# Reading a nanobody interface against a YidB family protein

The target is a YidB family protein from an unclassified Synechococcus, possibly a single domain of it. All structures and binding effects here are computed estimates that still need experimental testing.

Target sequence: MDLLNSLIGGVVSAVAGDKAPALNQFIESNGGVNGLSEKFRSGGMAETFSSWVSTGDNAAITAQQVQAVMGNAQVQEMARKMGVDPAMASDFIAKALPQVIDQLTPQGKLN

Starting nanobody: QVQLVESGGGLVQAGGTLKLSCAASGSISSLSYLAWYRQAPGKQRELVASILNGRYIRYADSVKGRFTISKDNAENTLYLRMNSLKPEDTAVYYCKAKKIEGYATKAYWGQGTQVTVSS

In silico complex, binder last:
């Protein structure tokens, strides 16, 4: 049994509730924590992402910054899976993703 | 601001039991993440147990089956019940909490309580 996959599912469910399947697929389609780290680095938000990994405070991200980093196609796909409009999907990601990344990195670093 | 104060540590013989408490200065139900960490001499601070959003509980493999994390919203207190203690459990135990403030999240740590398990 893969304990990492069970952990990711548990964390995502606790953060996202009934939106967990959509958020889990969003994370997986972007290459997990490491893939998301790369997208945020490429999008000029490496420090924000690093704050979510560290054991301290998590810096805020806006829905607009989510769209800029992830691109409209990713946001629209997430919105479709959640059954909401893209603005709501971006806002949800902005609230949920920092929590998930934080919980998957309890030692304050990427594996 | 949230203040966290740990208590209940002390010296105990191997096989013994301790119950740690972490009193929060505000409403514990407003905290999205509650956890116990520990740091043994010469080691990095490690997660022991946590409660995420009041429903997802996880334990470090080294304590699974022996330790139980719980909280009491009326008492604003997080607990760690430690059974079957081993010398390897000797560490300073820290309470950690996180509070979501808008799109940001603030982290809070207690000062720690010493647990010493004699062989």
């Amino acid at each position: 049994m893969d304990l990492l996959n069970s952990l990711i599912g548990g964390v995502v469910s606790a953060v996202a509730g009934d939106k967990a399947p959509a958020l889990n697929q969003f994370i997986e389609s972007n290459g997990g924590v490491n893939g998301l780290s790369e997208k945020f680095r490429s999008g000029g938000m490496a420090e924000t992402f690093s704050s979510w990994v560290s054991t301290g405070d998590n810096a805020a991200i806006t829905a607009q910054q989510v769209q800029a980093v992830m691109g409209n196609a990713q946001v629209q796909e997430m919105a479709r899976k959640m059954g909401v409009d893209p603005a709501m999907a971006s806002d949800f990601i902005a609230k949920a993703l920092p929590q998930v990344i934080d919980q998957l990195t309890p030692q304050g670093k990427l594996n | 601001q949230v203040q966290l104060v740990e208590s209940g540590g002390g010296l105990v013989q191997a096989g013994g039991t301790l119950k740690l408490s972490c009193a929060a200065s505000g409403s514990i139900s407003s905290l999205s993440y509650l956890a116990w960490y520990r740091q043994a001499p010469g080691k990095q601070r490690e997660l022991v147990a946590s409660i995420l959003n009041g429903r997802y509980i996880r334990y470090a493999d080294s304590v699974k089956g022996r330790f139980t994390i719980s909280k009491d919203n009326a008492e604003n207190t997080l607990y760690l019940r430690m059974n079957s203690l081993k010398p390897e459990d000797t560490a300073v135990y820290y309470c950690k909490a996180k509070k979501i403030e808008g799109y940001a999240t603030k982290a809070y740590w207690g000062q720690g309580t010493q647990v010493t398990v004699s062989s």

Numbering runs sequentially along each chain, without an antibody scheme. The nanobody's CDR2 lies against the target's helix at L7 to A14. CDR3 follows the target's T55 to A60 loop and reaches its helical D91 to D102 stretch. CDR1 meets target Q103, while framework Y37 and L47 meet target P106.

Replacements are always in the binder. Each mutant is built on and compared with the best design so far, called the reference.

## Y33F+R55V+Y56F

In CDR1, Y33 rests on target Q103. In CDR2, R55 grazes target A14 and Y56 covers G10, V11 and A14. Is predicted binding better, worse or the same?

Result: Better, and this becomes the reference. F33 keeps Q103, V55 settles against A14, and F56 shifts to L7, G10 and V11. Less polar side chains plausibly suit this nonpolar helix face, though no single replacement can take credit.

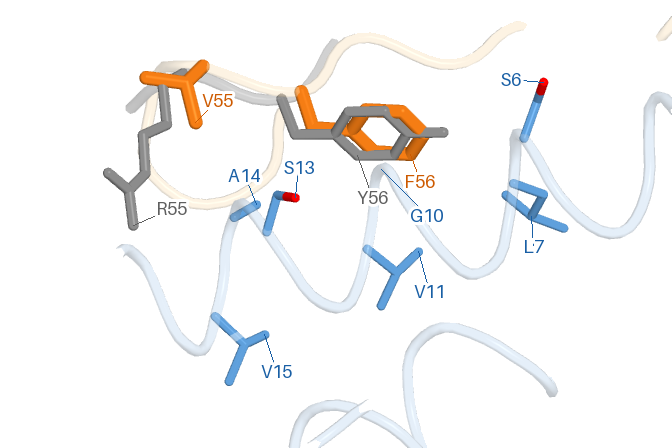
Y56F and R55V beside target L7, G10, V11 and A14, with old side chains gray, new ones orange and target residues blue. Here and below, any dashes link polar atoms that lie close in one sampled model; some don't hold up in repeat predictions, and the text doesn't count them.

## T105S

T105 in CDR3 lies against target N58, and their backbones share a hydrogen bond. Is serine predicted to be favourable or unfavourable?

Result: Favourable, so S105 is carried forward. The backbone bond stays, another hydrogen bond to N58 forms, and binder A104 gains contact with target A60. Shedding a methyl group may let the loops fit more closely.

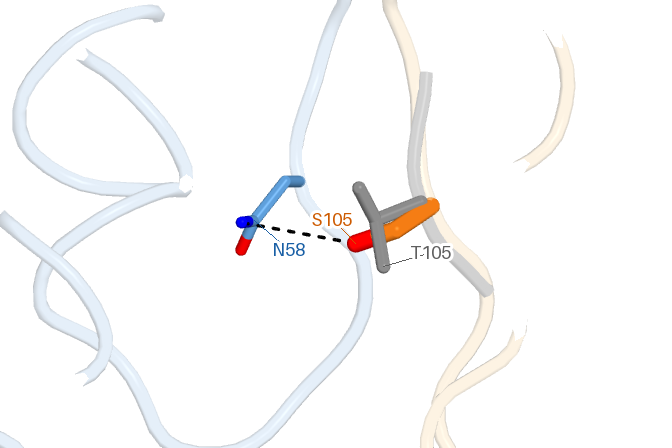
T105S beside target N58.

## F56R

F56 covers target L7, G10 and V11. Would the arginine mutant be preferred for engaging the target?

Result: No, the reference is predicted to bind better. R56 trades L7 for A14, and binder L52 loses target V11. A charged, flexible chain probably covers this patch less well than a ring.

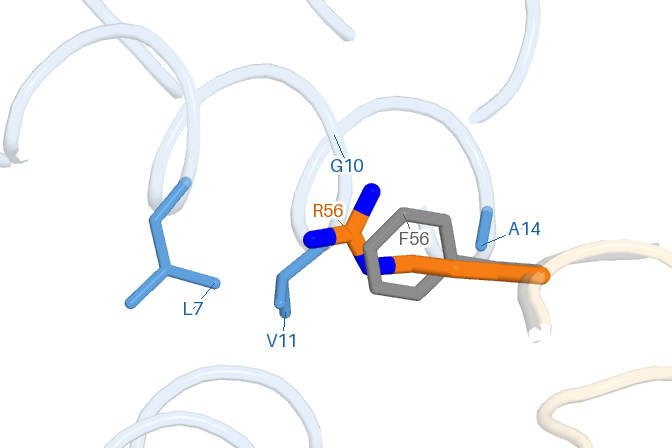
F56R beside target L7, G10, V11 and A14.

## I100M

I100 in CDR3 leans on target Q99. Does the methionine mutant retain less predicted affinity?

Result: No, about the same, and the reference stands. M100 also meets Q99, suggesting that this contact needs no exact shape.

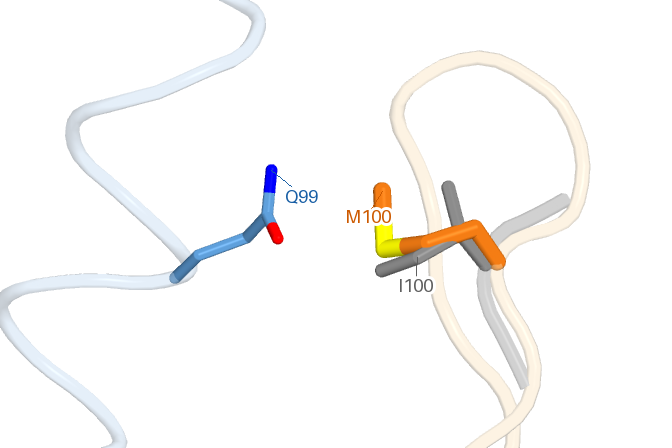
I100M beside target Q99.

## V55A+F56Y+I100L

V55 touches target A14, F56 covers L7, G10 and V11, and I100 meets Q99. Which way does predicted binding move?

Result: It stays roughly flat, so nothing is adopted. Y56 hydrogen-bonds to the L7 backbone and covers G10, V11 and A14, while L100 keeps Q99. A55 has no lasting contact, and binder L52 and K98 lose their packing against target V11 and D102, respectively. Gains and losses may cancel.

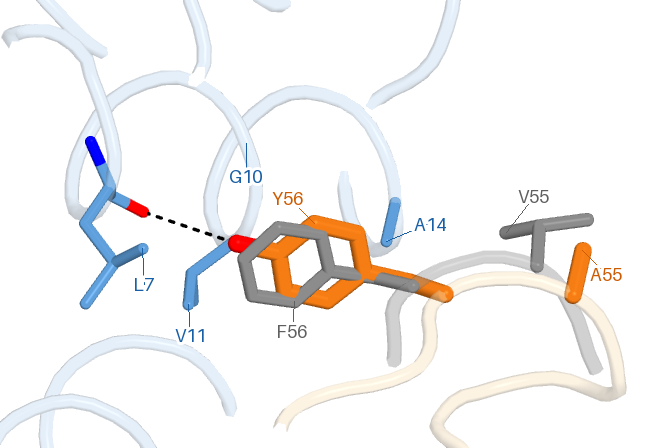
F56Y and V55A beside target L7, G10, V11 and A14.

## L52R+S105V

L52 in CDR2 nestles against target V11, A14 and Q103, and S105 hydrogen-bonds to N58. If the reference acquired both replacements, where would predicted binding go?

Result: Far downward, most likely, and the pair is dropped. The mutant cannot be placed reliably on the target. Burying a charge against V11 and A14 could be costly, as could losing the serine hydroxyl.

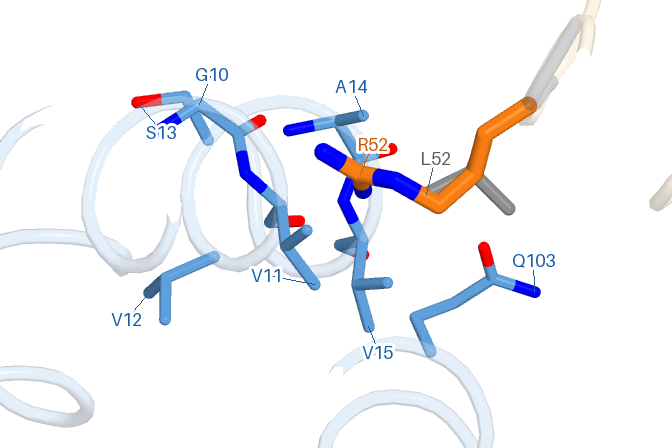
L52R laid onto the reference's pose, near target V11, A14 and Q103.

## N53S+R58Y

In CDR2, N53 hydrogen-bonds to the backbone of target A14. R58 bonds to the Q103 backbone and lies against L7. Is predicted binding better, worse or unchanged?

Result: Far worse, so the reference stays. The binding position becomes uncertain. Serine may be too short, and tyrosine wrongly shaped, to maintain those bonds.

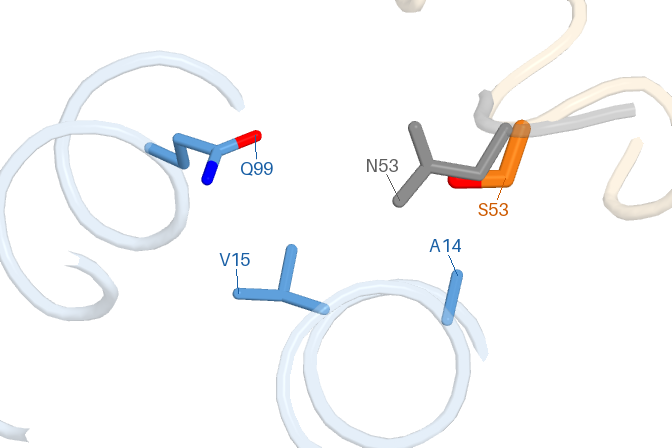
N53S near target A14, V15 and Q99.

## N53I+Y103E

N53 bonds to the target's A14 backbone. Y103 in CDR3 sits among target A60, D91, A94 and K95, hydrogen-bonding to D91. Is this pair computed to be favourable or unfavourable?

Result: Strongly unfavourable, and it is discarded. No dependable arrangement emerges. Isoleucine's side chain cannot hydrogen-bond, and glutamate would put a negative charge near D91, so either could be responsible.

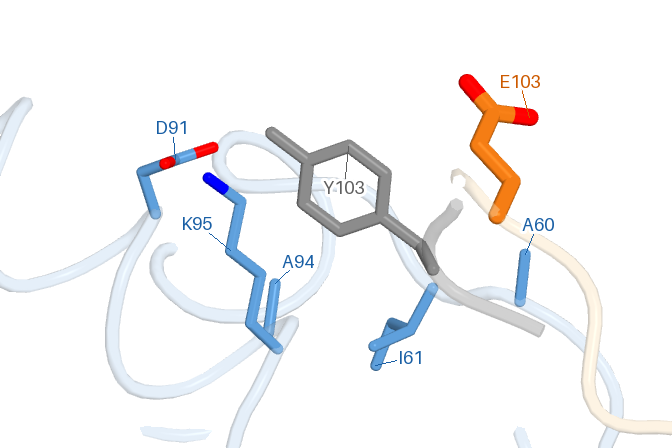
Y103E laid onto the reference's pose, near target A60, D91, A94 and K95.

## F56W+A104M+S105Q

F56 covers target L7, G10 and V11, A104 touches A60, and S105 bonds to N58. Would this mutant be preferred over the reference?

Result: No, its predicted binding is far worse. W56 adds A14, and Q105 keeps the N58 bonds while reaching Q99, but M104 only brushes D57, N58 and A60. The contacts do not explain so large a drop, though crowding in CDR3 is possible.

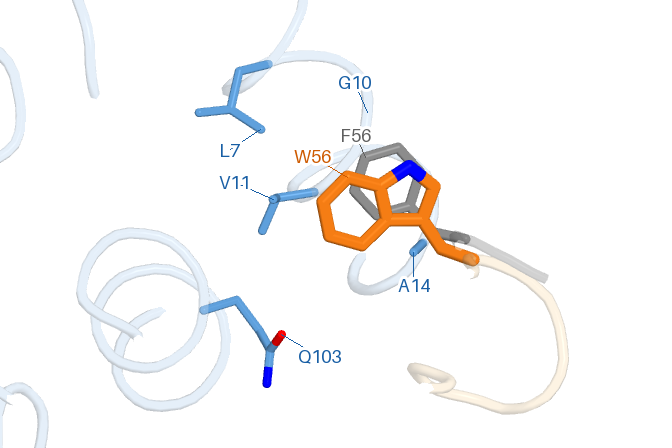
F56W beside target L7, G10, V11, A14 and Q103.

## K96L+K98F

In CDR3, K96 hydrogen-bonds to the target's T55 backbone. K98 bonds to the G56 backbone and N58, and forms a salt bridge with D102. Does the mutant retain less predicted affinity?

Result: Yes, far less, and both lysines stay. The modelled complex is unreliable, probably because nonpolar side chains cannot supply these polar links.

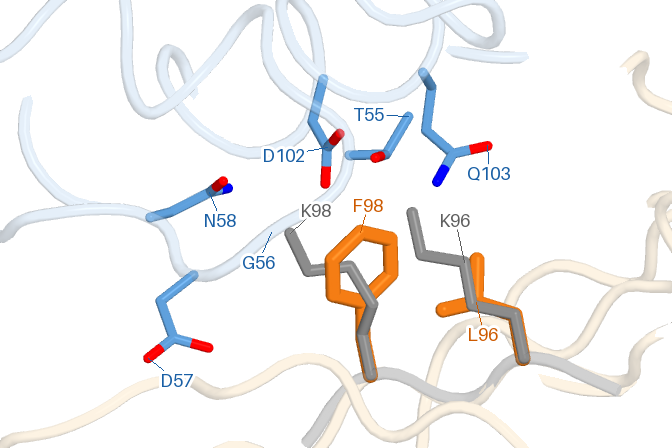
K98F and K96L laid onto the reference's pose, near target T55, G56, N58 and D102.

## K98R+Y103F+S105R

K98 links target G56, N58 and D102, Y103 occupies the site around D91, and S105 bonds to N58. Which direction does predicted binding take?

Result: Steeply downward, leaving the reference in place. R98 preserves the lysine's links, but F103 retains only A60. R105 keeps just the backbone bond to N58 and leans on Q99, while binder I100 and A104 lose Q99 and A60. The missing tyrosine hydroxyl or the bulk at 105 may unseat CDR3.

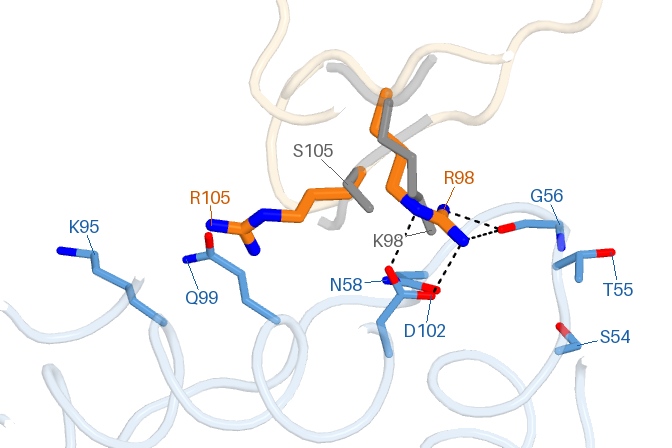
K98R and S105R near target G56, N58, Q99 and D102.

## F56L+R58N+I100V

F56 and R58 share target L7, with F56 also covering G10 and V11 and R58 bonding to the Q103 backbone. I100 meets Q99. Supposing the reference took these replacements, how would predicted binding move?

Result: Most likely far downward, so none is adopted. V100 keeps Q99, but L56 reaches only V11 and A14, and N58 of the binder makes no stable contact. Losing both L7 and the Q103 bond is a plausible cause.

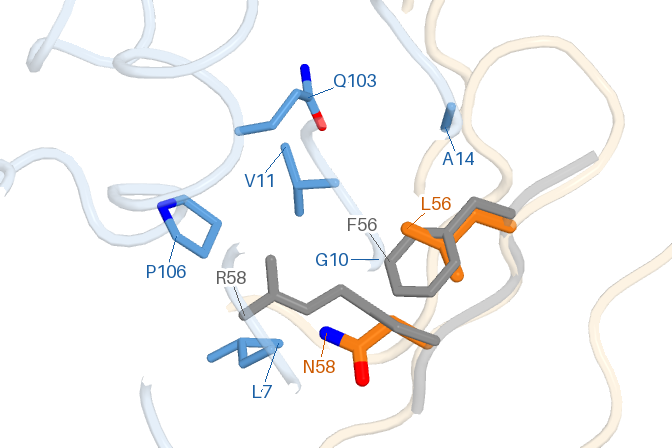
F56L and R58N near target L7, V11, A14 and Q103.

## Y103W

Y103 lies among target A60, A94 and K95 and hydrogen-bonds to D91. Is tryptophan predicted to be better, worse or the same?

Result: Far worse, so tyrosine stays. W103 touches A60 and K95 but loses D91 and A94. This lone replacement suggests that the site needs tyrosine's shape and hydroxyl, beyond a simple aromatic surface.

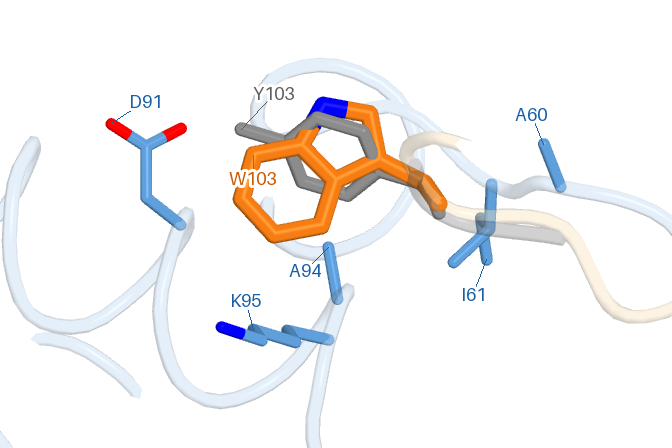
Y103W beside target A60, D91, A94 and K95.

## F33L+I100V

F33 rests on target Q103, and I100 on Q99. Is this pair favourable or unfavourable for predicted binding?

Result: Favourable, making this the reference. Both smaller side chains keep their partners, so the contacts do not reveal why it improves or which replacement matters. In this model, S105 holds target N58 through the backbone alone.

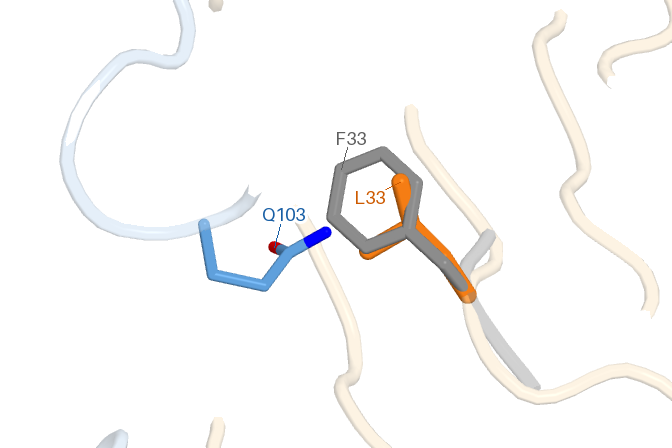
F33L beside target Q103.

## R58S+S105Y

R58 touches target L7 and bonds to the Q103 backbone, while S105 pairs with the N58 backbone. Would this mutant be preferred?

Result: No, the reference is predicted to bind far better. S58 merely skims L7 and Q103. Y105 keeps its backbone bond and spreads over N58, Q99 and D102, and binder N53 gains packing against A14, but binder Y103 and A104 lose A60. A lost anchor and a displaced CDR3 may both contribute.

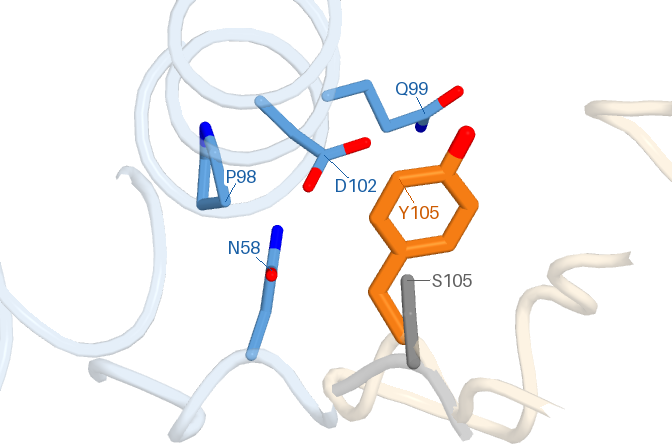
S105Y near target N58, Q99 and D102.

## R58L

R58 spans target L7 and the Q103 backbone. Does the leucine mutant retain less predicted affinity?

Result: Yes, it retains less, and arginine stays. L58 keeps L7 but cannot bond to Q103, which suggests that arginine's polar tip matters.

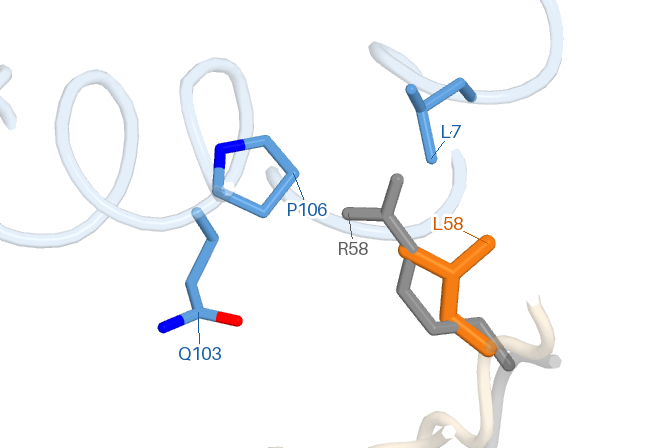
R58L near target L7, Q103 and P106.

## Y103L+S105N+A107G

Y103 fills the site around target D91, and S105 pairs with the N58 backbone. A107, also in CDR3, touches G56 and bonds through its backbone to D57. Which way does predicted binding move?

Result: Sharply downward, and the mutant is set aside. Its placement is too uncertain to interpret. Losing tyrosine is a likely factor, and glycine may also loosen the loop.

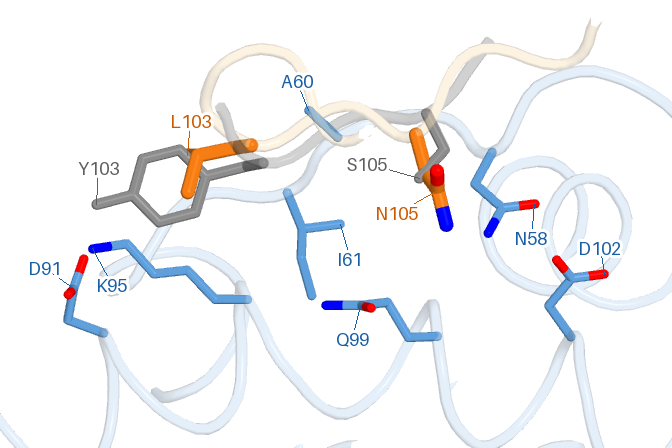
Y103L and S105N near target N58, A60, D91 and K95.

## F56L+K98R+S105V

F56 covers target L7, G10 and V11, K98 links G56, N58 and D102, and S105 pairs with N58. If the reference gained these replacements, where would predicted binding head?

Result: Probably far downward, so the reference holds. No trustworthy fit is found. Each replacement has appeared in another much poorer mutant, but never alone, so the cause remains open.

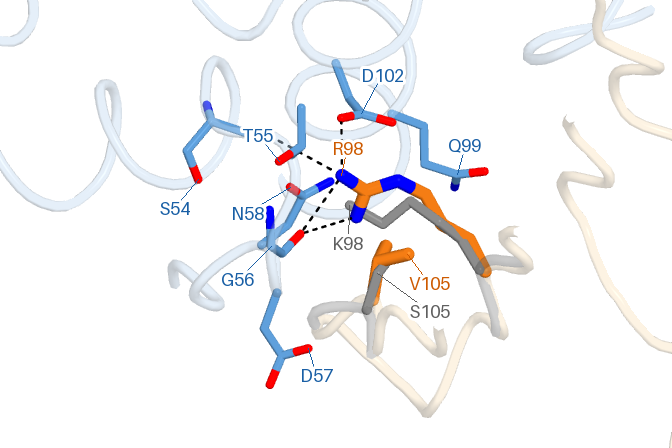
K98R and S105V near target G56, N58, Q99 and D102.

## What this target wants

The best design carries Y33L+R55V+Y56F+I100V+T105S. It is predicted to bind far better than the start, with a confidently modelled interface.

Final nanobody: QVQLVESGGGLVQAGGTLKLSCAASGSISSLSLLAWYRQAPGKQRELVASILNGVFIRYADSVKGRFTISKDNAENTLYLRMNSLKPEDTAVYYCKAKKVEGYASKAYWGQGTQVTVSS

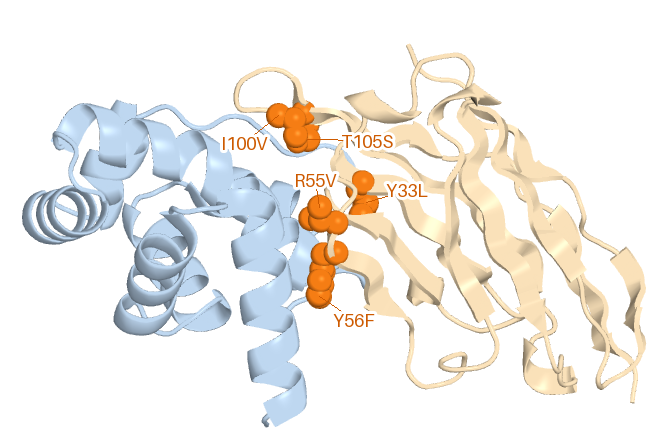
The final complex, with the target pale blue, the binder pale orange and side chains that differ from the start as orange spheres.

Against the target's L7 to A14 helix face, the predictions favor nonpolar cover from binder L52, V55 and a ring at 56, where phenylalanine or perhaps tyrosine serves. Binder N53 and R58 flank this patch with hydrogen bonds to the target backbone, and R58 has the firmer evidence.

In CDR3, they favor tyrosine at 103, bonded to target D91, and a small serine at 105 beside target N58. The best design also keeps K96 and K98 for their polar links to the target's loop and D102, K106 for a salt bridge with D57, and alanines at 104 and 107, although none of these is tested alone. Medium-sized nonpolar side chains suit binder positions 33 and 100, with some latitude at 100.

The predictions argue against arginine on the nonpolar patch, against giving up Y103 or R58 and, more tentatively, against removing the lysines' charge or adding bulk at 104 and 105.